# Shaping a minibinder against an archaeal methyltransferase

The target is a TRM5/TYW2-type SAM-dependent methyltransferase domain protein from a Candidatus Methanomethylophilaceae archaeon.

Target sequence: MVLLDTGVKGDMRVRDLTPIYGKGSTETVHRESGVSMAVDPATVYFNPRLATERLRIAALVEDGETVIDMFAGVAPFPLVICRHARPKAVYAIDMNPEAKRLMDINIRKSGCDRIFSILGDAREEIVKLPPADRVIMNLPQSAGDFLQDALRHMKKGGTVHLYSIHERSEVEREIGELVGRMHTMGLPCEINGIREMKSYSPTSAVYATDILRG

The binder is a 91-residue miniprotein, starting as: QSLLLNVKEAFREVFLQKLQKFEKLAKELGDSFDEAVKAMKRLLKDMDEALARDDLTEEEQSEIFAKYIKKMKKAIRKFKRRHRRRRHHHH

The two are predicted to dock like this:
């Protein structure tokens, strides 16, 4: 099976992978950090180059945390967190029905009884959940638009892990402006770190930003 | 000061955050935890030394980090269990 990556489609973060040759399904098994997971790049966004970042997040999780993954995909962050940490609960939200199907398979195979998958719109579903200690926002094209929803629903002192695309020359300014807007909305928070993940274009990259809720 | 962190700096920051929480807990409990704190600081030093090589792949860096963070988490849990037992014996 040979796939051509033509980019990310729509709000569901589905990569547009047109099969060139192959005998069937684009489903395969990905392994990282002691976890195996079913992925299907033709129908559900999955970035294997975030393996180190998923381990970093799992290491940060304290025993007994409530964690919400707002755009879970096939649930790679929840699976790695459950493998390497002792959360109270991890809620995995995705609006893509194919993501829900695959993450349910992955959760069942993992044997983790603390991951709860949810099919729905992250803004609508997050308000139904217990307040979070940690929120993961891996939707690089649009994640900034959801930051207020995450901050409103999390505990004081909690952390947001935001993934967003910026020009390298503008990243600190643009994230600072986003945080400043949260302050004007009565949602105090501060930047605790920014890390370049991977190039998106010759001048831009995906960044991982840790934001502390005041 | 820069808000941008490379991979090694990000891993070190995770370790430091957990160490700082442990030091605060130890001090608030009023017990002498010098040996436990020294052991955790040695784990950080050993991790820094293991990550110092210039020829490590990102996967190798992750494996080293996973090894040392697991050791630190285990030490924190062991300390909490021992403290609970000591409190019961004093009552």
């Amino acid at each position: 099976m040979v796939l051509l990556d033509t980019g990310v489609k729509g709000d569901m973060r589905v990569r547009d992978l047109t099969p060139i040759y192959g005998k069937g399904s684009t489903e395969t098994v990905h392994r990282e950090s002691g976890v195996s997971m079913a992925v299907d790049p033709a129908t559900v966004y999955f970035n294997p180059r975030l393996a180190t970042e998923r381990l970093r997040i799992a290491a940060l999780v304290e025993d007994g945390e409530t964690v919400i993954d707002m755009f879970a995909g096939v649930a790679p962050f929840p699976l790695v967190i459950c493998r390497h940490a002792r959360p109270k609960a991890v809620y995995a939200i995705d609006m893509n029905p194919e993501a829900k199907r695959l993450m349910d398979i992955n959760i069942r195979k993992s044997g983790c009884d603390r991951i709860f998958s949810i099919l729905g719109d992250a803004r609508e579903e997050i308000v139904k959940l217990p307040p979070a200690d940690r929120v993961i926002m891996n939707l690089p094209q649009s994640a900034g638009d959801f930051l207020q929803d995450a901050l409103r629903h999390m505990k004081k002192g909690g952390t947001v892990h935001l993934y967003s695309i910026h020009e390298r020359s503008e990243v600190e300014r643009e994230i600072g402006e986003l945080v400043g807007r949260m302050h004007t909305m009565g949602l105090p928070c501060e930047i605790n770190g920014i890390r370049e993940m991977k190039s998106y274009s010759p001048t831009s990259a995906v960044y991982a930003t840790d934001i502390l809720r005041g | 000061q820069s808000l941008l962190l490379n991979v090694k700096e990000a891993f070190r920051e995770v370790f430091l955050q957990k160490l700082q929480k442990f030091e605060k807990l130890a001090k608030e409990l009023g017990d002498s935890f010098d040996e436990a704190v020294k052991a955790m600081k040695r784990l950080l030093k050993d991790m820094d030394e293991a990550l110092a090589r210039d020829d490590l792949t990102e996967e190798e860096q992750s494996e080293i980090f996973a090894k040392y963070i697991k050791k630190m988490k285990k030490a924190i849990r062991k300390f909490k269990r021992r403290h609970r037992r000591r409190r019961h014996h004093h009552h």

The site centers on the target helix running through A51 to L60, flanked by loops bearing E62, D63 and R86 and by strand residues around R195. The binder faces it with helices 1 and 3 and its N-terminal loop.

All structures and outcomes here are computed, and none is confirmed by experiment. Swaps are always in the binder. Each mutant is built on and compared with the working design, the best so far, and its swaps are dropped unless stated otherwise.

## Mutant 1

True or false: I69G is predicted to favor binding.

False; it strongly disfavors predicted binding. Binder I69, on helix 3, rests against target A59, whereas the mutant has no reliable placement. Glycine probably costs both that nonpolar contact and helix stability.

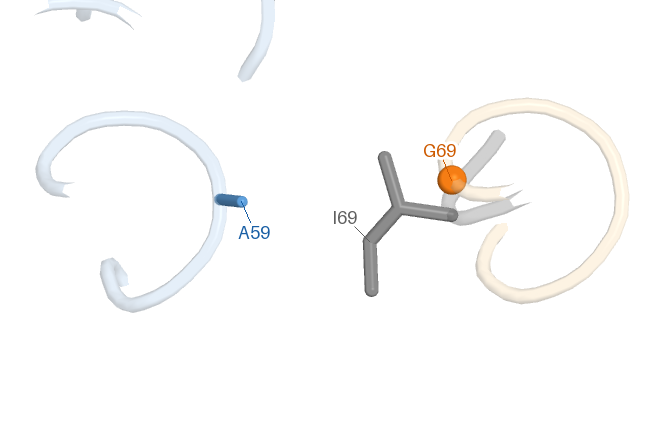
I69G beside target A59, with the old side chain gray, the new one orange and target residues blue. Here and below, any dashes link polar atoms that lie close in one sampled model; some don't hold up in repeat predictions, and the text doesn't count them.

## Mutant 2

Is predicted binding better after A10E/E13V/E58D/A66N, or not?

It is worse. Binder E10 adds a salt bridge to target R195, and N66 a hydrogen bond to target H84, while position 13 stays unengaged. However, the shorter D58 loses the hydrogen bond to target T52, and binder L4 trades target I194 and Y207 for E196. The new polar contacts apparently fail to cover the losses.

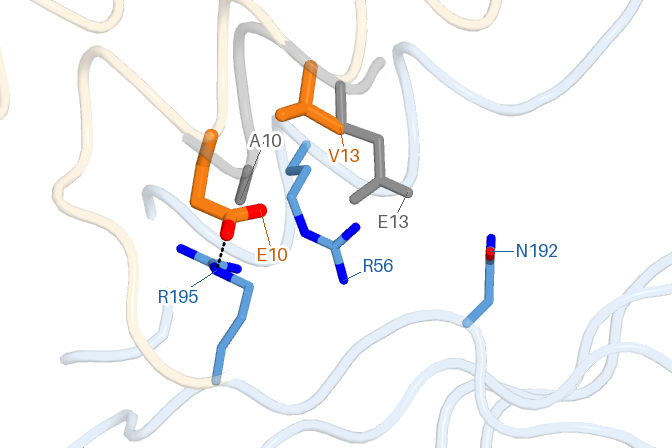
A10E/E13V with target R56, N192 and R195.

## Mutant 3

Does predicted binding go down after F11Y/V14A?

Yes, it goes down. On helix 1, the ring at position 11 moves from target T52 to R56, and the smaller A14 keeps target L60 but releases R56 and A59. Binder E58 and S62 also lose their hydrogen bonds to T52. Either swap could be responsible.

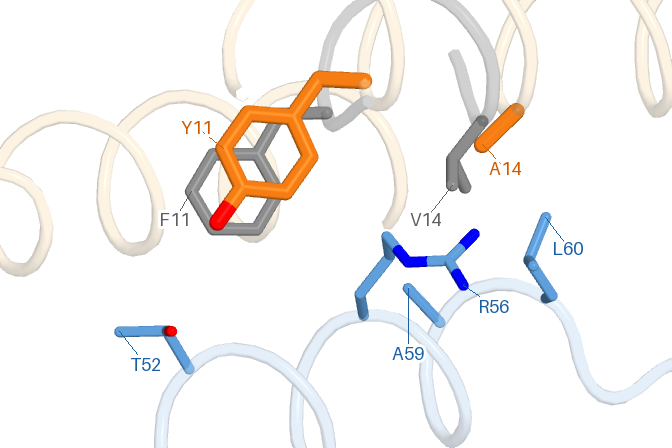
F11Y/V14A with target T52, R56, A59 and L60.

## Mutant 4

Does L3I/F11Q hurt modelled binding?

Yes, badly. In the N-terminal loop, I3 keeps the backbone hydrogen bond to target I194 but loses target I191. Binder Q11 still meets target T52, though binder E58 stops hydrogen bonding to it. Replacing an aromatic ring with a polar amide may weaken this patch, but the swaps are not separated.

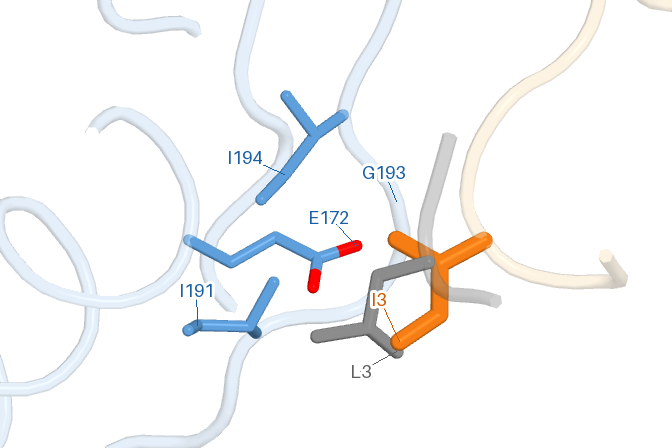
L3I with target E172, I191, G193 and I194.

## Mutant 5

Where does R77L land relative to the working design?

Below it in predicted binding. Binder R77, on helix 3, forms a salt bridge with target D63 and lies against target R86, while leucine holds neither. Binder A66 and K73 lose contacts too. The bridge seems worth the cost of sitting near another arginine.

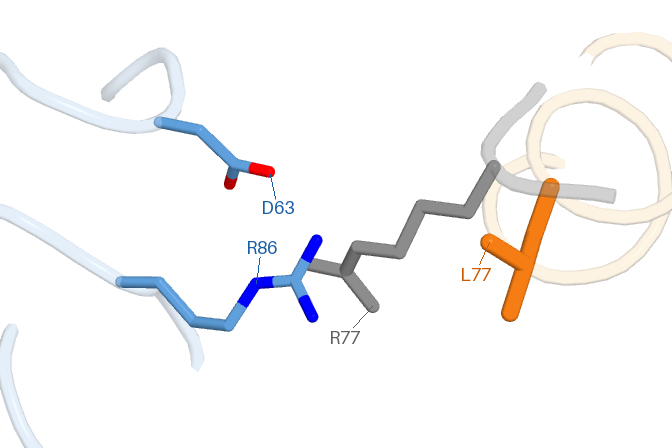
R77L with target D63 and R86.

## Mutant 6

True or false: K18Y is expected to favor binding.

True, and it becomes the working design. Tyrosine gives up the lysine's salt bridge to target E62 but lies against that residue, and hydrogen bonds to the backbone of target L60 as well as A59. Its ring and hydroxyl plausibly suit this helix end.

Elsewhere, binder F11 reaches target L55, E13 pairs with target R195, and K73 bonds to the target V61 backbone. These gains may contribute, although binder L4 and S62 lose contacts.

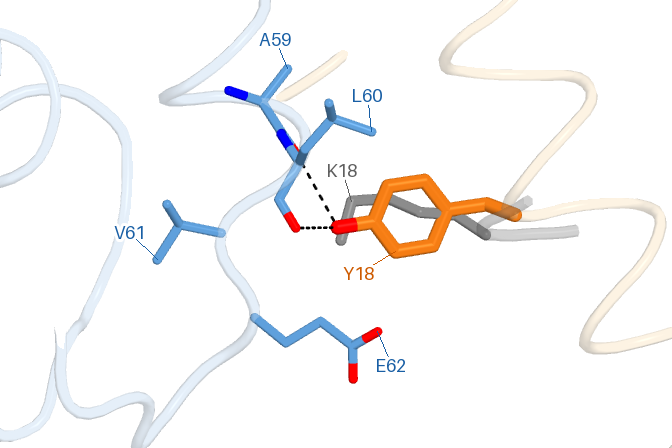
K18Y with target A59, L60, V61 and E62.

## Mutant 7

Is computed binding better after L5D/F11M/Y18F/K73E?

No, it is far worse, with no dependable docking. Binder F18 lacks the hydroxyl for bonding to the target backbone. E73 replaces a lysine that bonds to the backbone of target A58, V61 and H84, where a carboxylate would likely repel the carbonyl oxygens. The loop swap L5D and the lost ring at binder position 11 may also matter.

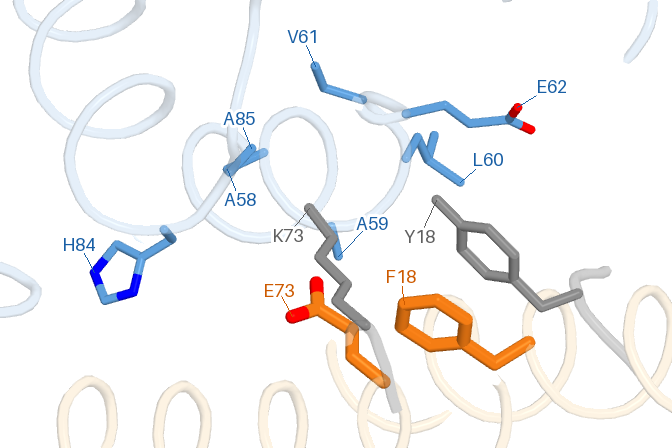
Y18F/K73E with target A58 through E62, H84 and A85.

## Mutant 8

After K21L/I69L, does predicted binding fall?

Yes, steeply. Binder L21, on helix 1, cannot keep the salt bridge to target E62, while L69 still touches target A59. The binder shifts, pulling its F11 off target T52 and L55. Either the lost charge or the altered branching at position 69 could cause this.

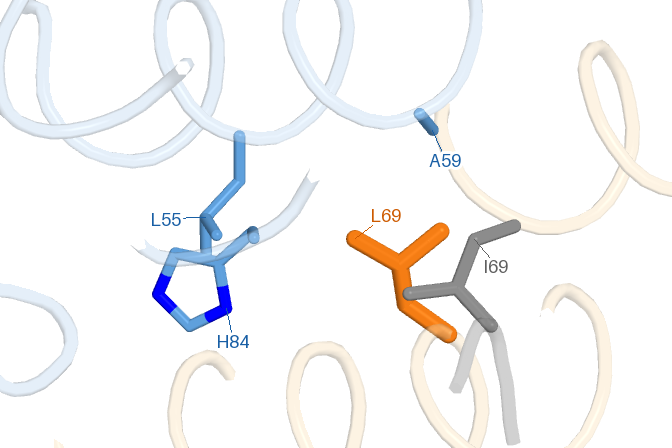
I69L with target L55, A59 and H84.

## Mutant 9

Is E13R expected to hurt binding?

Yes, it is. Binder E13 pairs with target R195, whereas arginine bonds to the target N192 backbone instead. The binder shifts, regaining N-terminal contacts with the target strand while its V7 leaves target T52 and F11 leaves target L55. A positive charge probably suits the R195 neighborhood poorly.

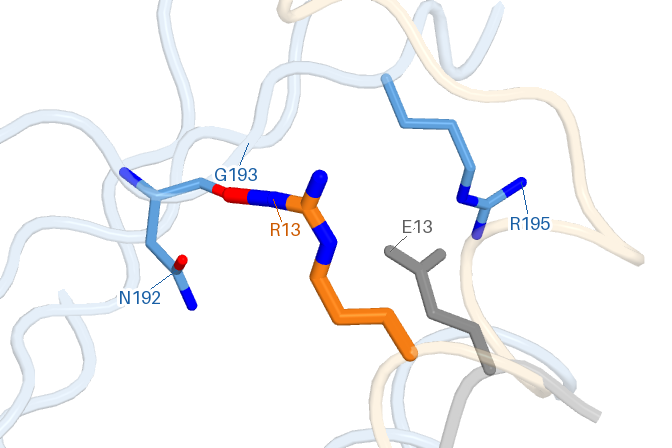
E13R with target N192, G193 and R195.

## Mutant 10

Where does K21R/K73V rank against the working design?

Far below it in predicted binding, with no trustworthy placement. Binder R21 retains the charge needed for target E62, but V73 has no side-chain donor for the target backbone. That makes K73V the likelier culprit, though it is not isolated.

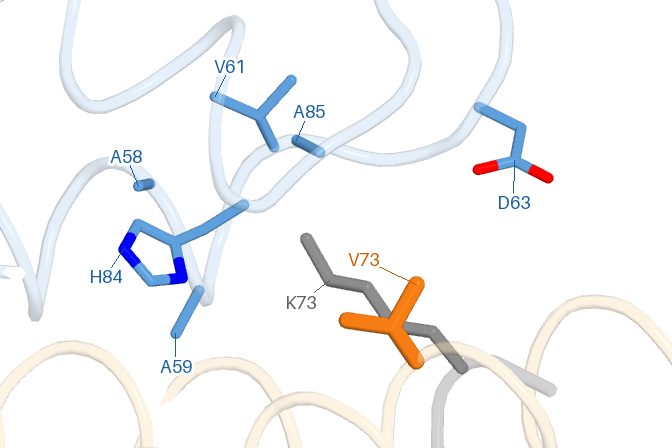
K73V, laid onto the earlier design's pose, with target A58, A59, V61, D63, H84 and A85.

## Mutant 11

True or false: A10M/S62M should favor binding in the prediction.

True, and both swaps join the working design. Binder A10 has no lasting contact, but M10 reaches target T52 and R56. On helix 3, S62 only grazes the surface, while M62 covers target A51, T52 and L55. Binder E58 settles against T52, though F11 leaves L55. The flexible methionines probably bury surface that the short side chains leave open, and the credit cannot be divided.

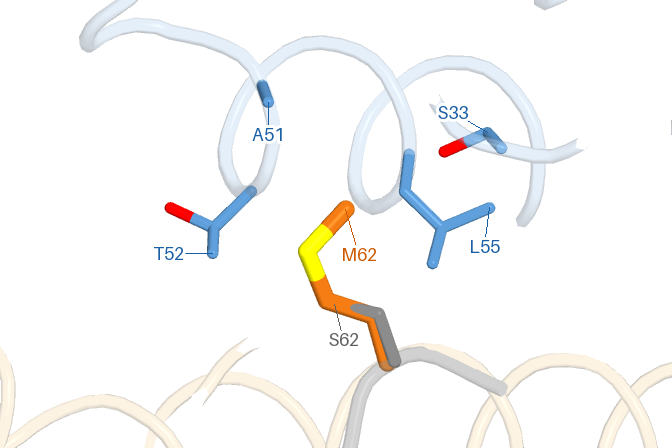
S62M with target S33, A51, T52 and L55.

## Mutant 12

Is predicted binding better with Q1M/L3E/K27A/K73N, or not?

It is much worse. Binder positions 1 and 27 remain unengaged, and position 3 loses a faint contact with target E196. N73 merely brushes target H84, giving up the lysine's bonds to the target A58, A59 and V61 backbone. The binder shifts, and its V14 leaves target R56. Asparagine may be too short here, although the other swaps could contribute.

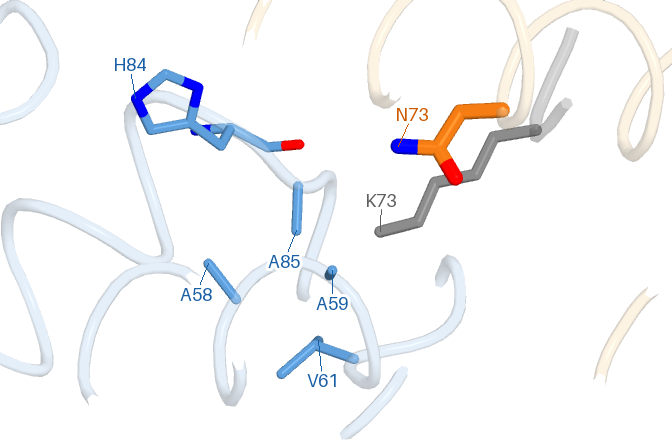
K73N with target A58, A59, V61, H84 and A85.

## Mutant 13

Does modelled binding decline with V14A/Q17H/K21H/F65W?

Yes, sharply, and the docking becomes uncertain. Binder H21 probably weakens the pairing with target E62, and W65 may crowd target L55 and A59, where phenylalanine fits. Binder positions 14 and 17, near target L60, also change, so no single cause emerges.

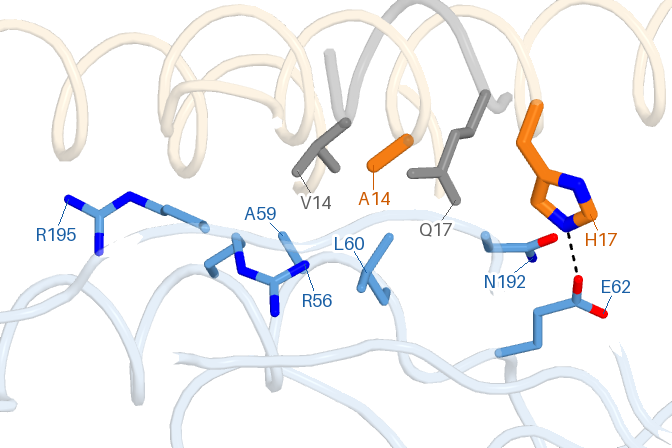
V14A/Q17H with target R56, A59, L60, E62, N192 and R195.

## Mutant 14

Does L3V/M10F/F65W/K73R hurt predicted binding?

Yes, severely, leaving no credible arrangement. Binder L3 contributes little contact beforehand, but the other swaps put bulkier groups against the target helix. Binder F10 is stiffer than methionine, W65 is larger than phenylalanine, and R73 keeps the charge with a broader tip. Crowding is plausible but unproven.

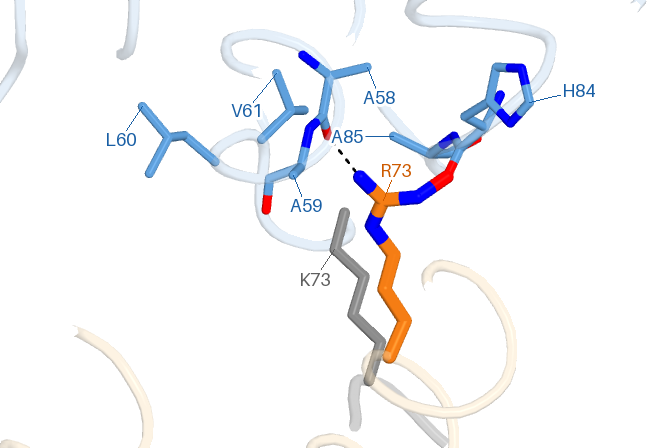
K73R with target A58, A59, L60, V61, H84 and A85.

## Mutant 15

Where does V14I land relative to the working design?

Below it in computed binding. Isoleucine touches target R56, A59 and L60 just as valine does, and binder E58 exchanges a nonpolar contact with target T52 for a hydrogen bond. These contacts do not explain the drop, though space may be tight.

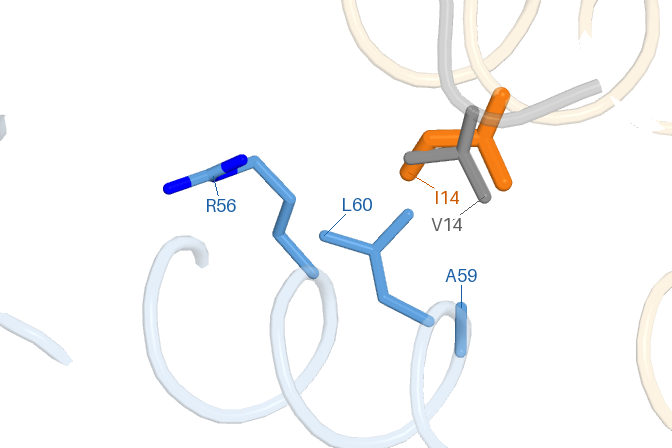
V14I with target R56, A59 and L60.

## Mutant 16

True or false: Q1T/Y18K/M62V/I69V is predicted to favor binding.

False; it disfavors predicted binding. Binder K18 keeps the backbone bond to target L60 but loses target A59 and E62. The short V62 only skims the target around T52 and L55. Binder V69 preserves its contact with A59 and T1 stays free, so positions 18 and 62 are the likelier causes.

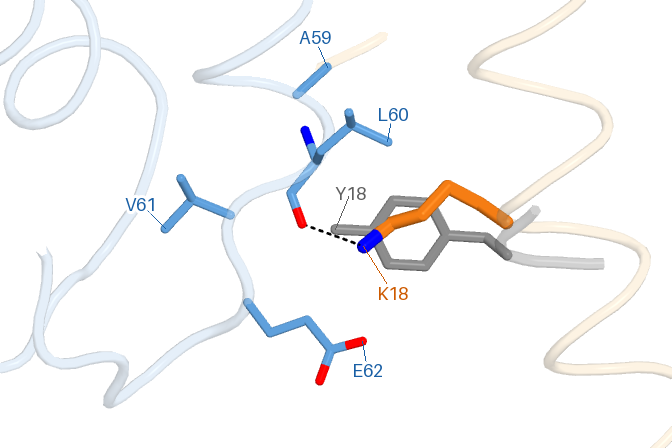
Y18K with target A59, L60, V61 and E62.

## Mutant 17

Is predicted binding better after V14A/Y18V/K24R/I69V?

Better, yes, and all these swaps enter the working design. Binder A14 touches only target R56, and V18 trades the tyrosine's hydrogen bonds for nonpolar contact with target L60. Binder V69 stays on target A59, and R24 has no lasting partner.

Binder Q17 now leans on L60 and K21 on target E62, although K73 loses its bond to A59. Smaller side chains may let the helices settle together more snugly. V14A and I69V also appear in poorer mutants, so the gain belongs to the combination.

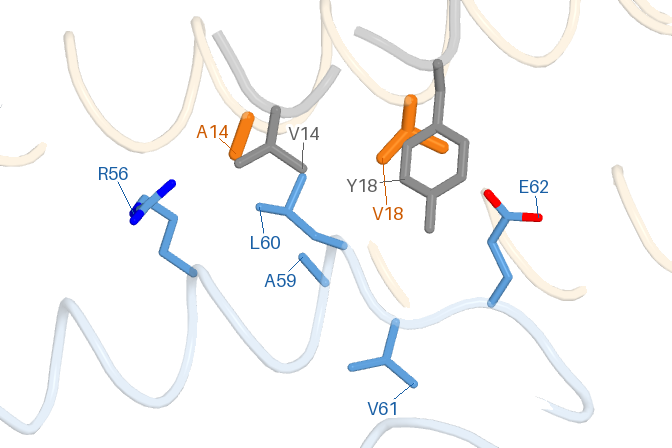
V14A/Y18V with target R56, A59, L60, V61 and E62.

## Mutant 18

Does predicted binding drop after L5D/K73N?

Yes, a great deal, and no convincing complex forms in the prediction. Binder L5 only brushes target R195, whereas K73 bonds to the target A58 and V61 backbone and rests on A59. Losing the lysine is the likelier cause, but L5D is never tried alone.

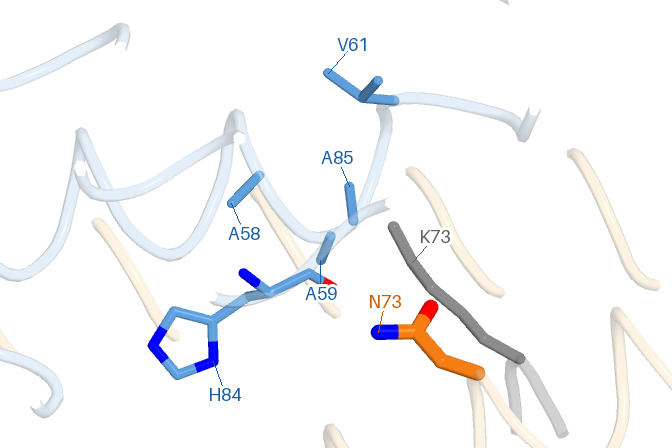
K73N, laid onto the earlier design's pose, with target A58, A59, V61, H84 and A85.

## What this target wants

The best design is mutant 17, carrying A10M/V14A/K18V/K24R/S62M/I69V relative to the start. Its predicted binding is far better, and its interface is modelled with confidence.

Final sequence: QSLLLNVKEMFREAFLQVLQKFERLAKELGDSFDEAVKAMKRLLKDMDEALARDDLTEEEQMEIFAKYVKKMKKAIRKFKRRHRRRRHHHH

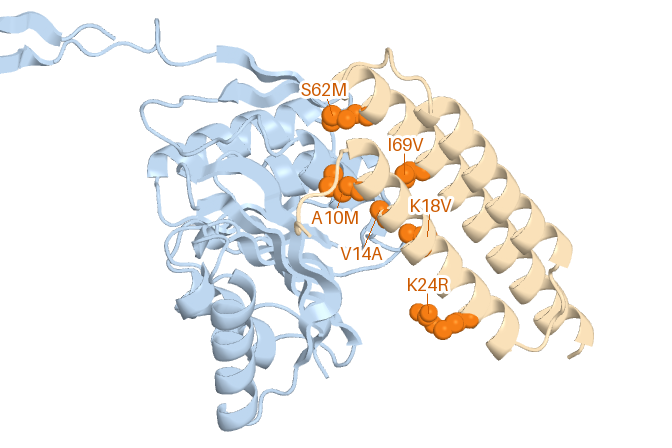
The final complex, with the target pale blue, the binder pale orange and side chains that differ from the start as orange spheres.

The predictions favor nonpolar cover over the target's central helix. Binder M10, F11 and M62 surround target T52, F65 spans target L55 and A59, and valine or isoleucine at binder position 69 meets A59. Binder position 14 does best with something small. Position 18 accepts a hydrogen-bonding tyrosine or, with accompanying swaps, a compact valine against target L60.

Around this core, the predictions favor matched charges: binder E13 with target R195, K21 with target E62, and R77 with target D63. They also favor lysine at binder position 73, reaching the target backbone at the helix end. Every mutant replacing it fares far worse, though each carries other swaps.

The predictions disfavor the binder swaps I69G, V14I, E13R and R77L individually, and combinations that put tryptophan at position 65 or replace F11.